The target was deoxyuridine 5'-triphosphate nucleotidohydrolase from Actinomycetota.

Target sequence: MKVEIQLAEGVPLPTRAIDGDAGFDLRSNVSVELAPCSRTLISTGIRLSMPQGLCALVLPRSGLALKHGITLMNSPGLIDSGYRGEIKVILYNSDTQNHFLISEGDRVAQILFLSYPDIEFVTSEYLTSSERGTGGFGHSGL

Starting binder sequence: GRLSRLFTAEEIERLEAAKREFVREQSRRGRLVTYSEFFRTRPDVVQGYLEKFEAALRRELPGAEVRTKSAFFRFLRAARAAQ

The two are predicted to dock like this:
């Protein structure tokens, strides 16, 4: 599947850290020192054109979370197929004492692409039963 | 290529250390910054690096029209990515 991408000047194409990984690295396009217990909005320099039926999730990097307490305030960040704006990352420093230096080019998040079905909700008085459906679900509507 | 060996690790670290100090100073003011802003603000630190890089670009890519600052930003980002 192909996704069109626009890259700001000097921004490389996103890569997987290891071939076969689901996530692509997102890199910061700015530098900042993030104070303890603070958040900031990080530009990535990336815009996407995703087809209908494809969305993306912006996720924290586990190494940053474990080693430095750096996560995303809104994890996961949902990117709808119609979004054409710059992908931005809301980084949060959960460390109560230590600043964290973000440098232009650092990997600050990852992005995961997902197919999603076209869902139509249909109201029903009863729901169909399932093996797991204990405690009140009947046939077709409970 | 030959551009990847233009600067020693020590030369790159000196430039990056100066950038880190600049970033820390600007962050105390609530600002996010770029290499471009660092280069514009601290020509005293960066000019020698840019001149050396531009001379190397002209040797490796004679006659090509290359935006030196943009190419140097990509070079520095690649050097950091190798860490």
């Amino acid at each position: 599947m192909k996704v069109e991408i626009q890259l700001a000047e000097g921004v490389p194409l996103p890569t997987r850290a290891i071939d076969g990984d689901a996530g692509f690295d997102l890199r910061s396009n700015v530098s900042v020192e993030l104070a303890p217990c603070s958040r900031t909005l990080i530009s990535t320099g990336i815009r996407l054109s995703m087809p209908q039926g494809l969305c993306a999730l912006v996720l924290p990097r586990s190494g940053l979370a474990l080693k430095h307490g750096i996560t995303l305030m809104n994890s996961p960040g949902l990117i709808d197929s119609g979004y054409r704006g710059e992908i931005k990352v809301i980084l949060y420093n959960s460390d109560t004492q230590n600043h964290f230096l973000i440098s232009e080019g650092d990997r600050v998040a990852q992005i995961l692409f997902l197919s999603y079905p076209d869902i139509e909700f249909v109201t029903s008085e009863y729901l169909t039963s399932s093996e797991r459906g204990t405690g009140g679900f009947g046939h077709s509507g409970l | 290529g030959r551009l990847s060996r233009l600067f020693t690790a020590e030369e790159i670290e000196r430039l990056e250390a100066a950038k880190r100090e600049f970033v820390r100073e600007q962050s105390r003011r609530g600002r996010l910054v770029t290499y471009s802003e660092f280069f514009r603000t601290r020509p005293d630190v960066v000019q020698g690096y840019l001149e050396k890089f531009e001379a190397a670009l002209r040797r490796e890519l004679p006659g090509a029209e290359v935006r030196t600052k943009s190419a140097f930003f990509r070079f520095l980002r690649a050097a950091r990515a190798a860490q």

Every structure and every effect on binding described here was computed by a structure prediction model, not measured.

Step 1 made the substitution S27T in the starting design, which served as the initial reference. Ser27, in the binder's helix 1, lay against the target's Glu33 and hydrogen-bonded to its backbone. The calculation strongly disfavored the change, and the binder could no longer be placed reliably. Threonine keeps the hydroxyl, so its extra methyl group may have been awkward to fit in this design, though no contacts were available to confirm that.

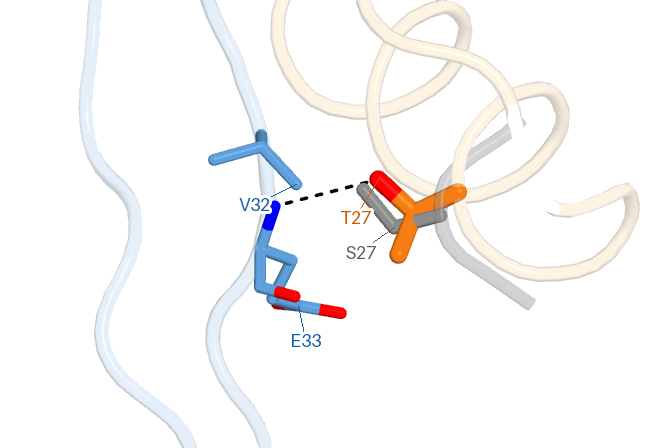
S27T beside target Val32 and Glu33, with the old side chain in gray, the new one in orange and target residues in blue. Throughout, dashed lines are the polar contacts of just the one model drawn; a bond that most other predictions lack is treated as absent in the text.

Step 2 tested S70R in helix 4, where the serine touched the target's Glu9 and formed a hydrogen bond with it. Predicted affinity was essentially unchanged, so the reference stayed. Arg70 made a salt bridge to Glu9, while the binder's Phe73 and Arg80 picked up contacts with target Glu104. Exchanging one polar link to Glu9 for another apparently added little.

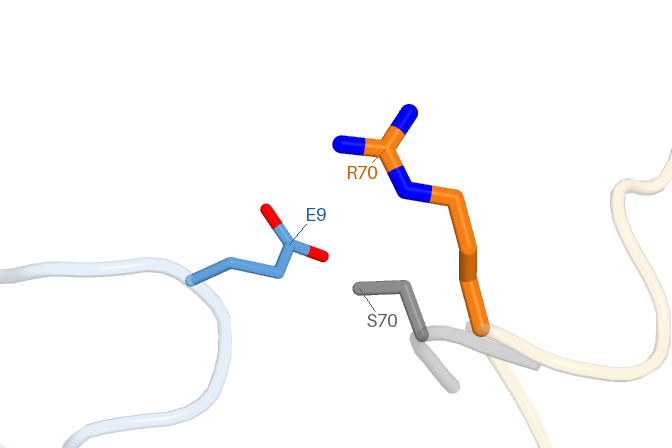
S70R with target Glu9.

In step 3, R24G removed a helix 1 side chain that rested on the target's Glu33 and formed a salt bridge with it. Predicted affinity decreased, and the binding mode became uncertain. Glycine offers the carboxylate no side-chain partner and also tends to destabilize helices, either of which could have contributed.

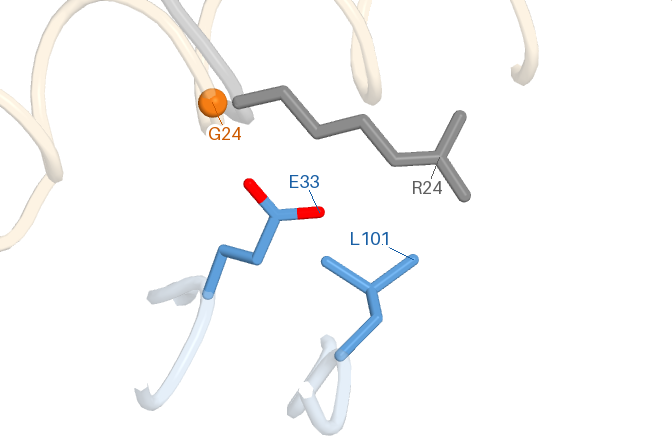
R24G with target Glu33 and Leu101.

Step 4 combined R24K/S27R/L32A. The binder's Arg24 and Ser27 both engaged target Glu33, and its loop residue Leu32 sat against target Val30 and Val32. This set was predicted to diminish binding severely and gave no dependable model of the complex. A long arginine replacing a small serine might have crowded the interface, and alanine would cover less of the valines, but the effects could not be separated.

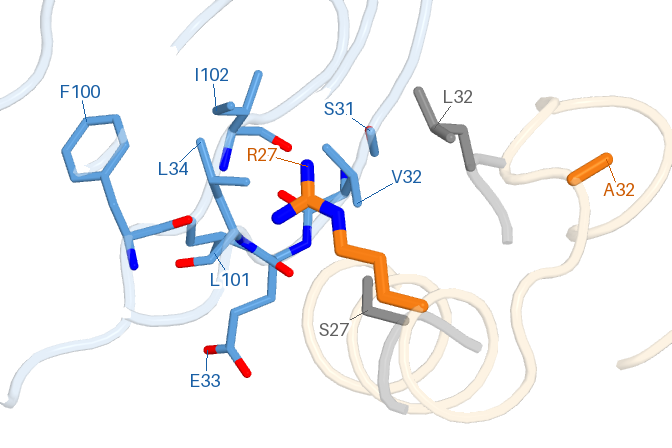
L32A and S27R, with the variant laid onto the earlier design's pose, near target Ser31 to Leu34 and Phe100 to Ile102.

Y35H followed in step 5. Tyr35, in a binder loop, leaned on the target's Glu104 and hydrogen-bonded to it through its own backbone. The substitution was predicted to be harmless but offered no advantage, and it was not kept. His35 preserved both interactions and added a hydrogen bond to Glu104. Elsewhere, binder Phe73 reached Glu104 and binder Lys19 lost its hydrogen bond to target Ser31. A smaller polar ring seemed able to stand in for tyrosine.

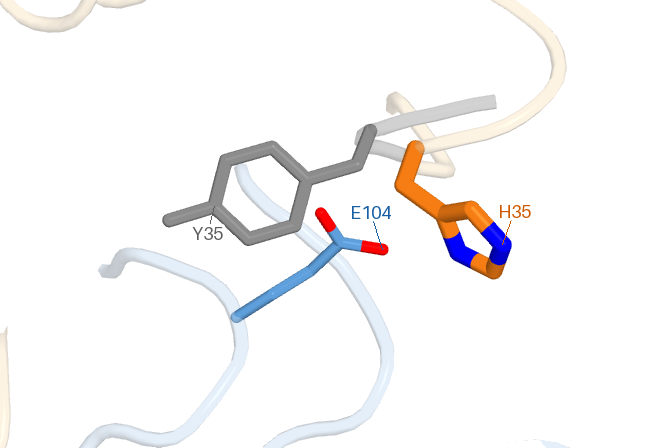
Y35H with target Glu104.

Step 6 tried Y35V, replacing the same tyrosine beside the target's Glu104. This was disfavored by the calculation, which left the binder's position in doubt. Valine still has a backbone able to hydrogen-bond, so the comparison with histidine suggested that the side chain mattered too. A flat ring may cover Glu104 in a way that a short, branched group cannot.

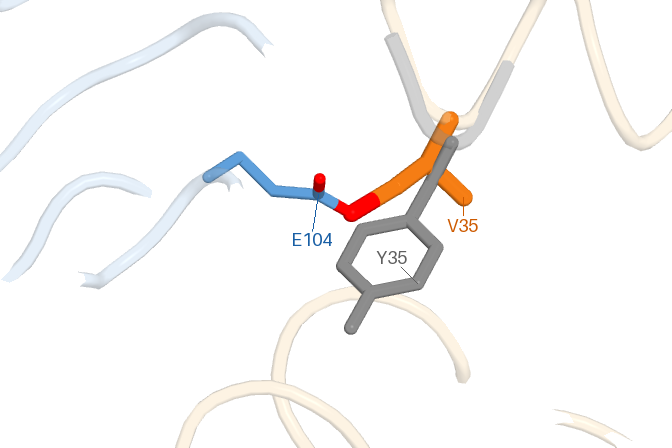
Y35V with target Glu104.

Step 7 introduced V33L. The binder's Val33 touched target Ser31, and the two were joined by a hydrogen bond between their backbones. Predicted affinity fell sharply, with no trustworthy docking arrangement. Valine suits the extended backbone shape typical of such pairing, and the longer leucine may have disturbed that geometry despite being hydrophobic as well.

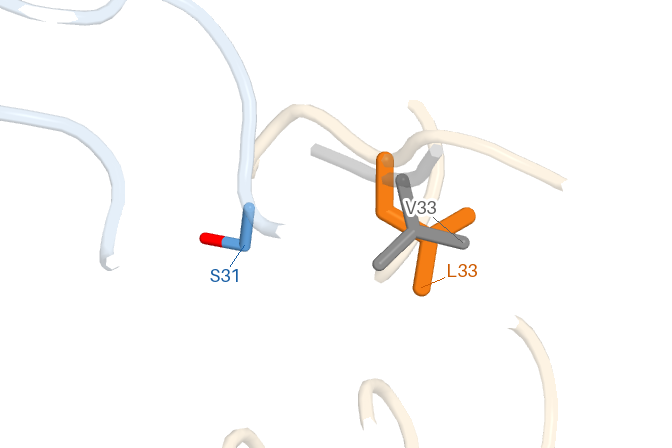
V33L with target Ser31.

The substitutions in step 8 were R20K/R24F/L32Y. In the reference, binder Arg20 lay on target Leu101, Arg24 paired with target Glu33, and Leu32 covered target Val30 and Val32. Together they were predicted to be harmful, and the model did not settle on a convincing complex. Phenylalanine cannot offer Glu33 a charge or a conventional hydrogen bond, and tyrosine may have been too bulky beside the valines, but no single substitution could be blamed.

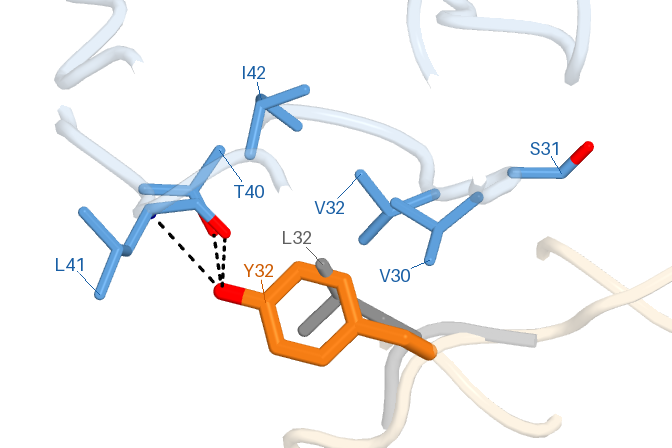
L32Y with target Val30 to Val32 and Thr40 to Ile42.

Step 9 examined V23I in helix 1, where the valine nestled among the target's Ser31, Val32 and Leu101. The calculation was indifferent, and valine was retained. Ile23 met the same residues, while binder Lys19 lost its bond to Ser31 and binder Ser70 stopped resting on target Glu9. This largely hydrophobic patch appeared to accept an extra carbon without rewarding it.

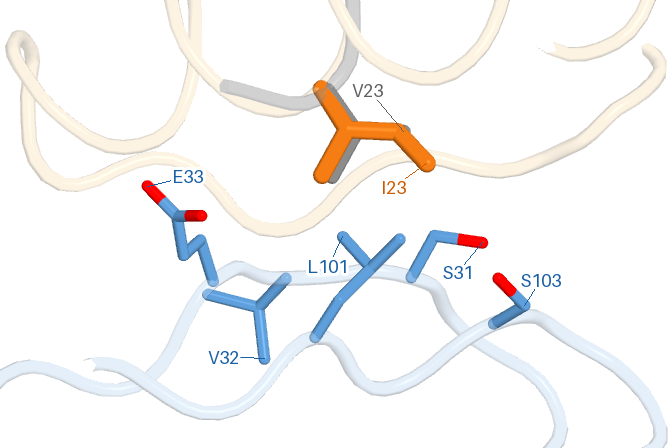
V23I with target Ser31, Val32, Glu33, Leu101 and Ser103.

With R24H, step 10 returned to the arginine that formed a salt bridge with the target's Glu33. Predicted binding held about level, and the reference was unchanged. His24 hydrogen-bonded to Glu33 instead. Read alongside the glycine result, this suggested that a polar partner for the glutamate was useful but that a full positive charge was not required.

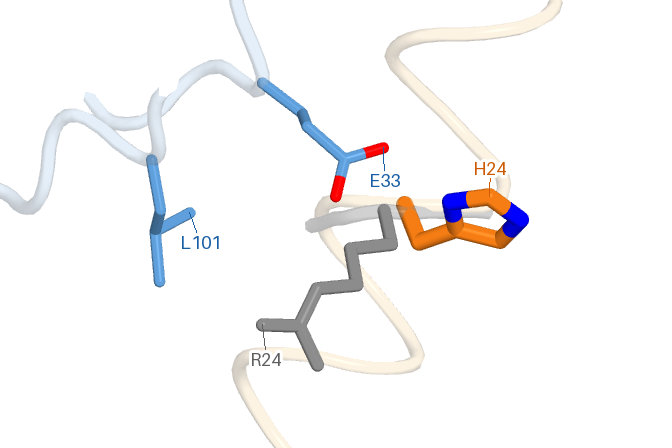
R24H with target Glu33 and Leu101.

Step 11 made R67K, at a binder loop position that had a salt bridge to the target's Glu9. The swap was predicted to be neutral and was not carried forward. Lys67 only grazed Glu9, even though it kept the charge. Since the salt bridge disappeared at no evident cost, it probably contributed little.

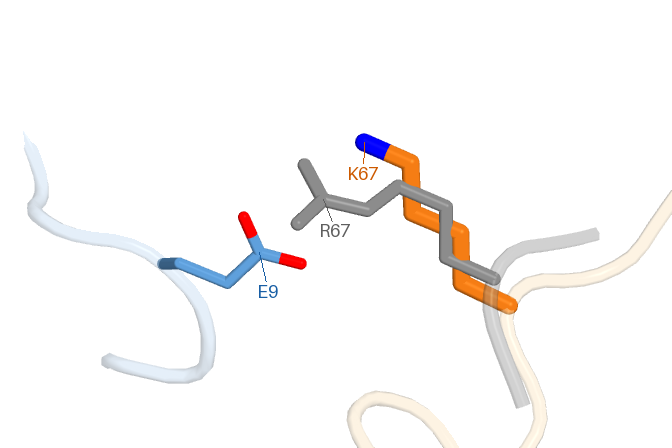
R67K with target Glu9.

Step 12 brought together K19H/T41A/R67V. Binder Lys19, in helix 1, hydrogen-bonded to target Ser31, Thr41 in helix 2 had no consistent contact with the target, and Arg67 paired with target Glu9. Predicted affinity increased, and this variant became the reference. His19 only brushed target Ser31 and Ser103, and neither Ala41 nor Val67 held a contact. Binder Ser70 also let go of Glu9. The binder's Tyr35 and Arg77 gained hydrogen bonds to the backbone of target Glu104, and Arg77 replaced binder Arg80 as the salt-bridge partner of target Asp106. The benefit may have come from this shift away from Glu9 and toward the loop holding Glu104 and Asp106, though it could not be assigned to any one substitution.

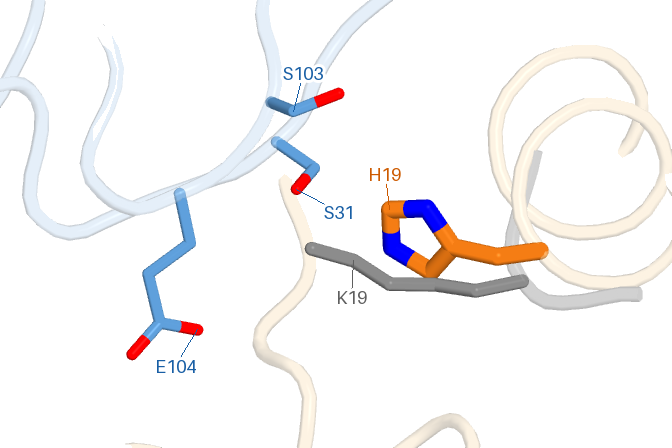
K19H with target Ser31, Ser103 and Glu104.

In step 13, V23S put a hydroxyl where the binder's valine met target Ser31, Val32 and Leu101. It was predicted to be very harmful, and no credible placement emerged. Because isoleucine had been tolerated, the likely cause was the loss of nonpolar bulk. Serine would leave the patch poorly filled and place a polar group against hydrophobic side chains.

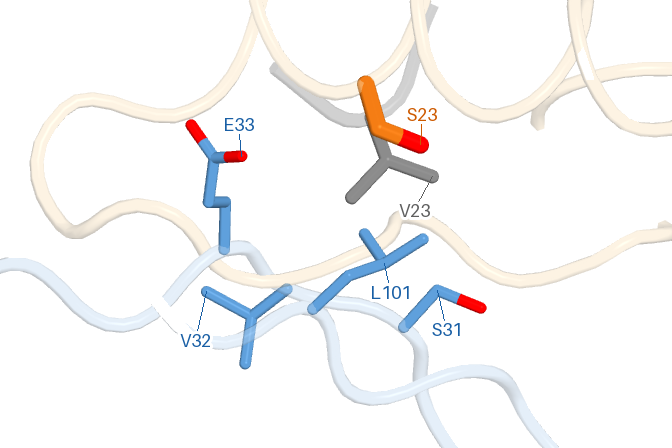
V23S, with the variant laid onto the earlier design's pose, near target Ser31, Val32, Glu33 and Leu101.

Step 14 applied R20F/V33N/R77N. Binder Arg20 contacted target Leu101, Val33 paired its backbone with target Ser31, and Arg77 in helix 4 bonded to the target's Glu104 backbone and Asp106 side chain. The combination was heavily disfavored by the calculation, and the predicted complex was unreliable. Asparagine at 77 could not form the salt bridge, and position 33 had already been sensitive to change, but the share due to each substitution remained unknown.

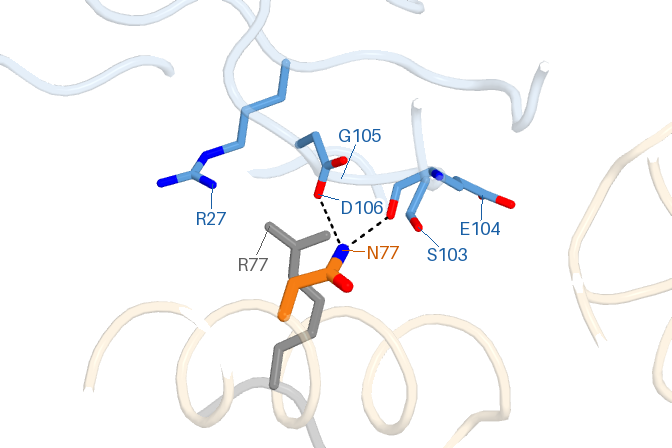
R77N with target Arg27 and Ser103 to Asp106.

Step 15 tested L32Q in the binder loop, where leucine lay over the target's Val30 and Val32. The substitution was predicted to boost binding and was adopted into the reference. Gln32 stayed against both valines and added hydrogen bonds to target Thr40 and the backbone of target Leu41. Binder Val33 no longer pressed on target Ser31 but kept its backbone bond. Glutamine probably suited the site because its methylene groups could cover the valines while its amide reached polar groups that leucine could not satisfy.

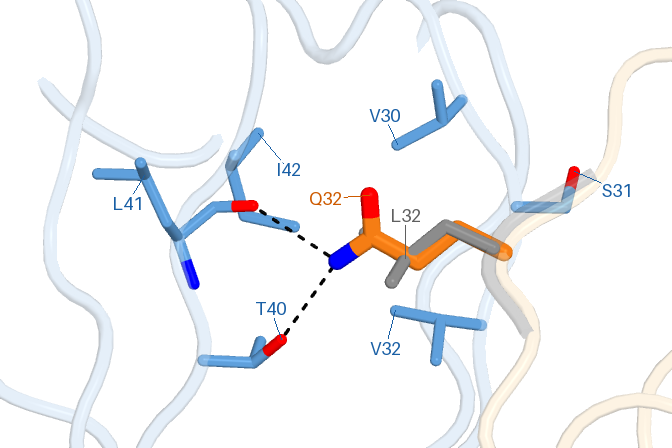
L32Q with target Val30 to Val32 and Thr40 to Ile42.

Step 16 comprised R24M/Q32L/R77K. The binder's Arg24 and Arg77 had salt bridges to target Glu33 and Asp106, respectively, and Gln32 had the contacts just described. Predicted affinity went down, so the reference stood. Met24 still touched Glu33 but without the charge pairing, Leu32 kept the valine contacts but lost the bonds to Thr40 and Leu41, and Lys77 maintained the salt bridge. Binder Val33 again rested on target Ser31. Undoing L32Q plausibly explained at least part of the decline, and methionine may have added to it.

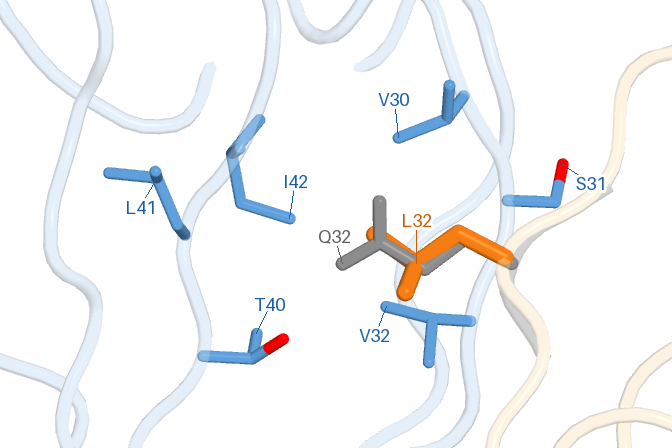
Q32L with target Val30 to Val32 and Thr40 to Ile42.

Step 17 revisited S70R. In the current reference, binder Ser70 had left the target's Glu9 and made only glancing contact with its Glu104. The calculation favored the substitution, and the variant became the reference. Arg70 hydrogen-bonded to target Asn29 and lay against Glu104. In step 2 the same side chain had gone to Glu9 without a predicted gain, so its value seemed to depend on which partners the rest of the design put within reach.

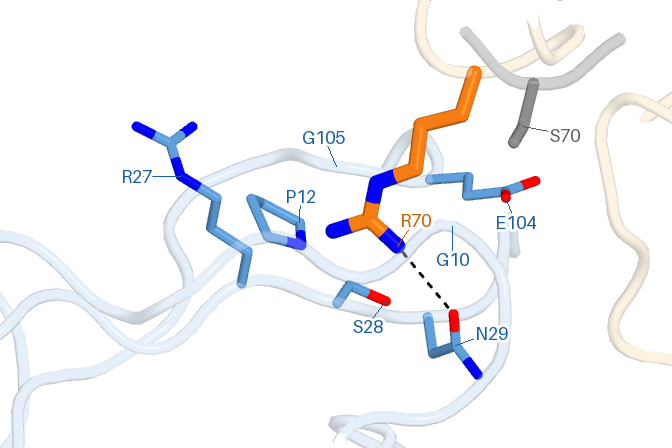
S70R with target Gly10, Pro12, Arg27, Ser28, Asn29, Glu104 and Gly105.

Step 18 grouped A17S/S27T/S36R. Binder Ala17 in helix 1 and Ser36 in helix 2 had no lasting contact with the target, while Ser27 touched target Glu33 and bonded to its backbone. The set was predicted to diminish binding and was dropped. Ser17 remained out of contact, Thr27 kept the serine's interactions and also reached target Val32, and Arg36 formed a salt bridge with target Glu9. Binder Arg77 and Arg80 gained contacts with target Gly105 and Ser103, respectively, but Arg77 lost its salt bridge to Asp106 and Arg70 lost both Asn29 and Glu104. The new link to Glu9 may have shifted helix 4 away from more useful partners.

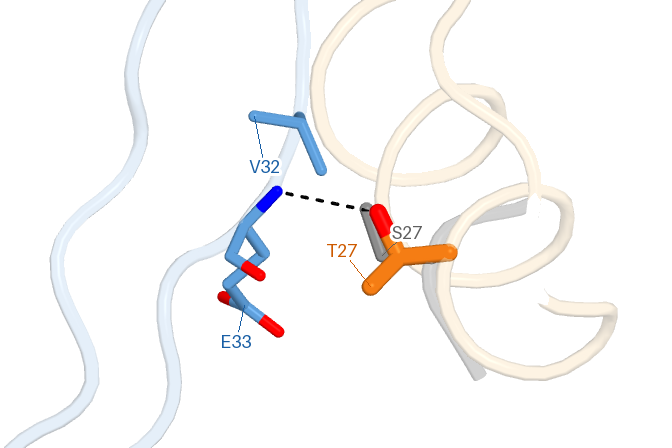
S27T with target Val32 and Glu33.

Step 19 took S27T alone, again replacing the serine that bonded to the backbone of target Glu33. Predicted affinity barely moved, and serine was kept. Thr27 preserved the hydrogen bond and touched both Val32 and Glu33 of the target. This pointed to A17S, S36R or their combination with threonine as the trouble in step 18. The contacts did not explain the contrast with step 1, although a better-anchored binder may absorb a small change more easily.

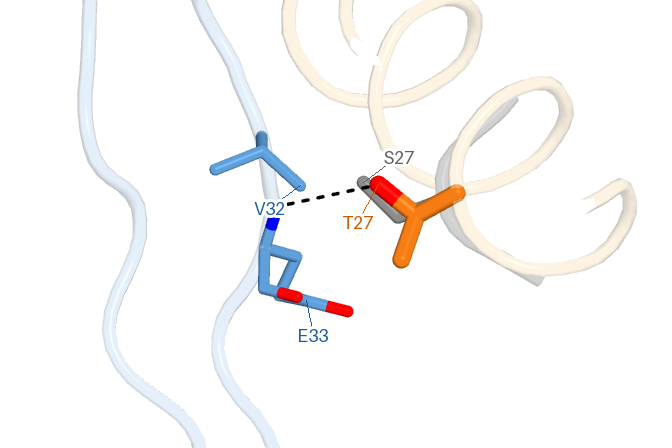
S27T on its own, with target Val32 and Glu33.

The best design was the reference from step 17, carrying K19H/L32Q/T41A/R67V/S70R. The calculation favored it over the starting design by a wide margin and placed its interface with confidence.

Final binder sequence: GRLSRLFTAEEIERLEAAHREFVREQSRRGRQVTYSEFFRARPDVVQGYLEKFEAALRRELPGAEVVTKRAFFRFLRAARAAQ

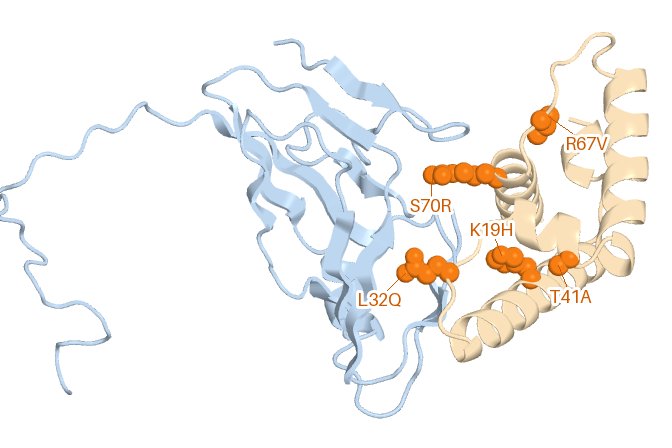
The whole final complex, with the target in pale blue, the binder in pale orange and the side chains that differ from the start as orange spheres.

Overall, the predictions favored a binder that held the target's stretch from Val30 to Glu33 together with its loop around Glu104 and Asp106. Along the first stretch, binder position 23 needed a branched hydrophobic side chain, valine or isoleucine, against target Ser31, Val32 and Leu101. Binder Arg20 also lay on Leu101 but was never varied alone. Target Glu33 was best served by a hydrogen-bonding side chain at 24, arginine or histidine, and a small hydroxyl at 27, where serine was safer than threonine. Glutamine was preferred at 32, combining contact with the target's valines and hydrogen bonds to its Thr40 and Leu41, and valine at 33 supported the backbone pairing with target Ser31.

At the loop, the predictions favored a ring at binder position 35, tyrosine or histidine, against target Glu104, and arginine at 70 when it could reach target Asn29 and Glu104. A positive side chain at 77 paired with target Asp106, though its contribution was not isolated. The single substitutions to avoid were serine at 23, glycine at 24, leucine at 33 and valine at 35. Salt bridges to the target's Glu9 brought no predicted benefit, and the best design did without them.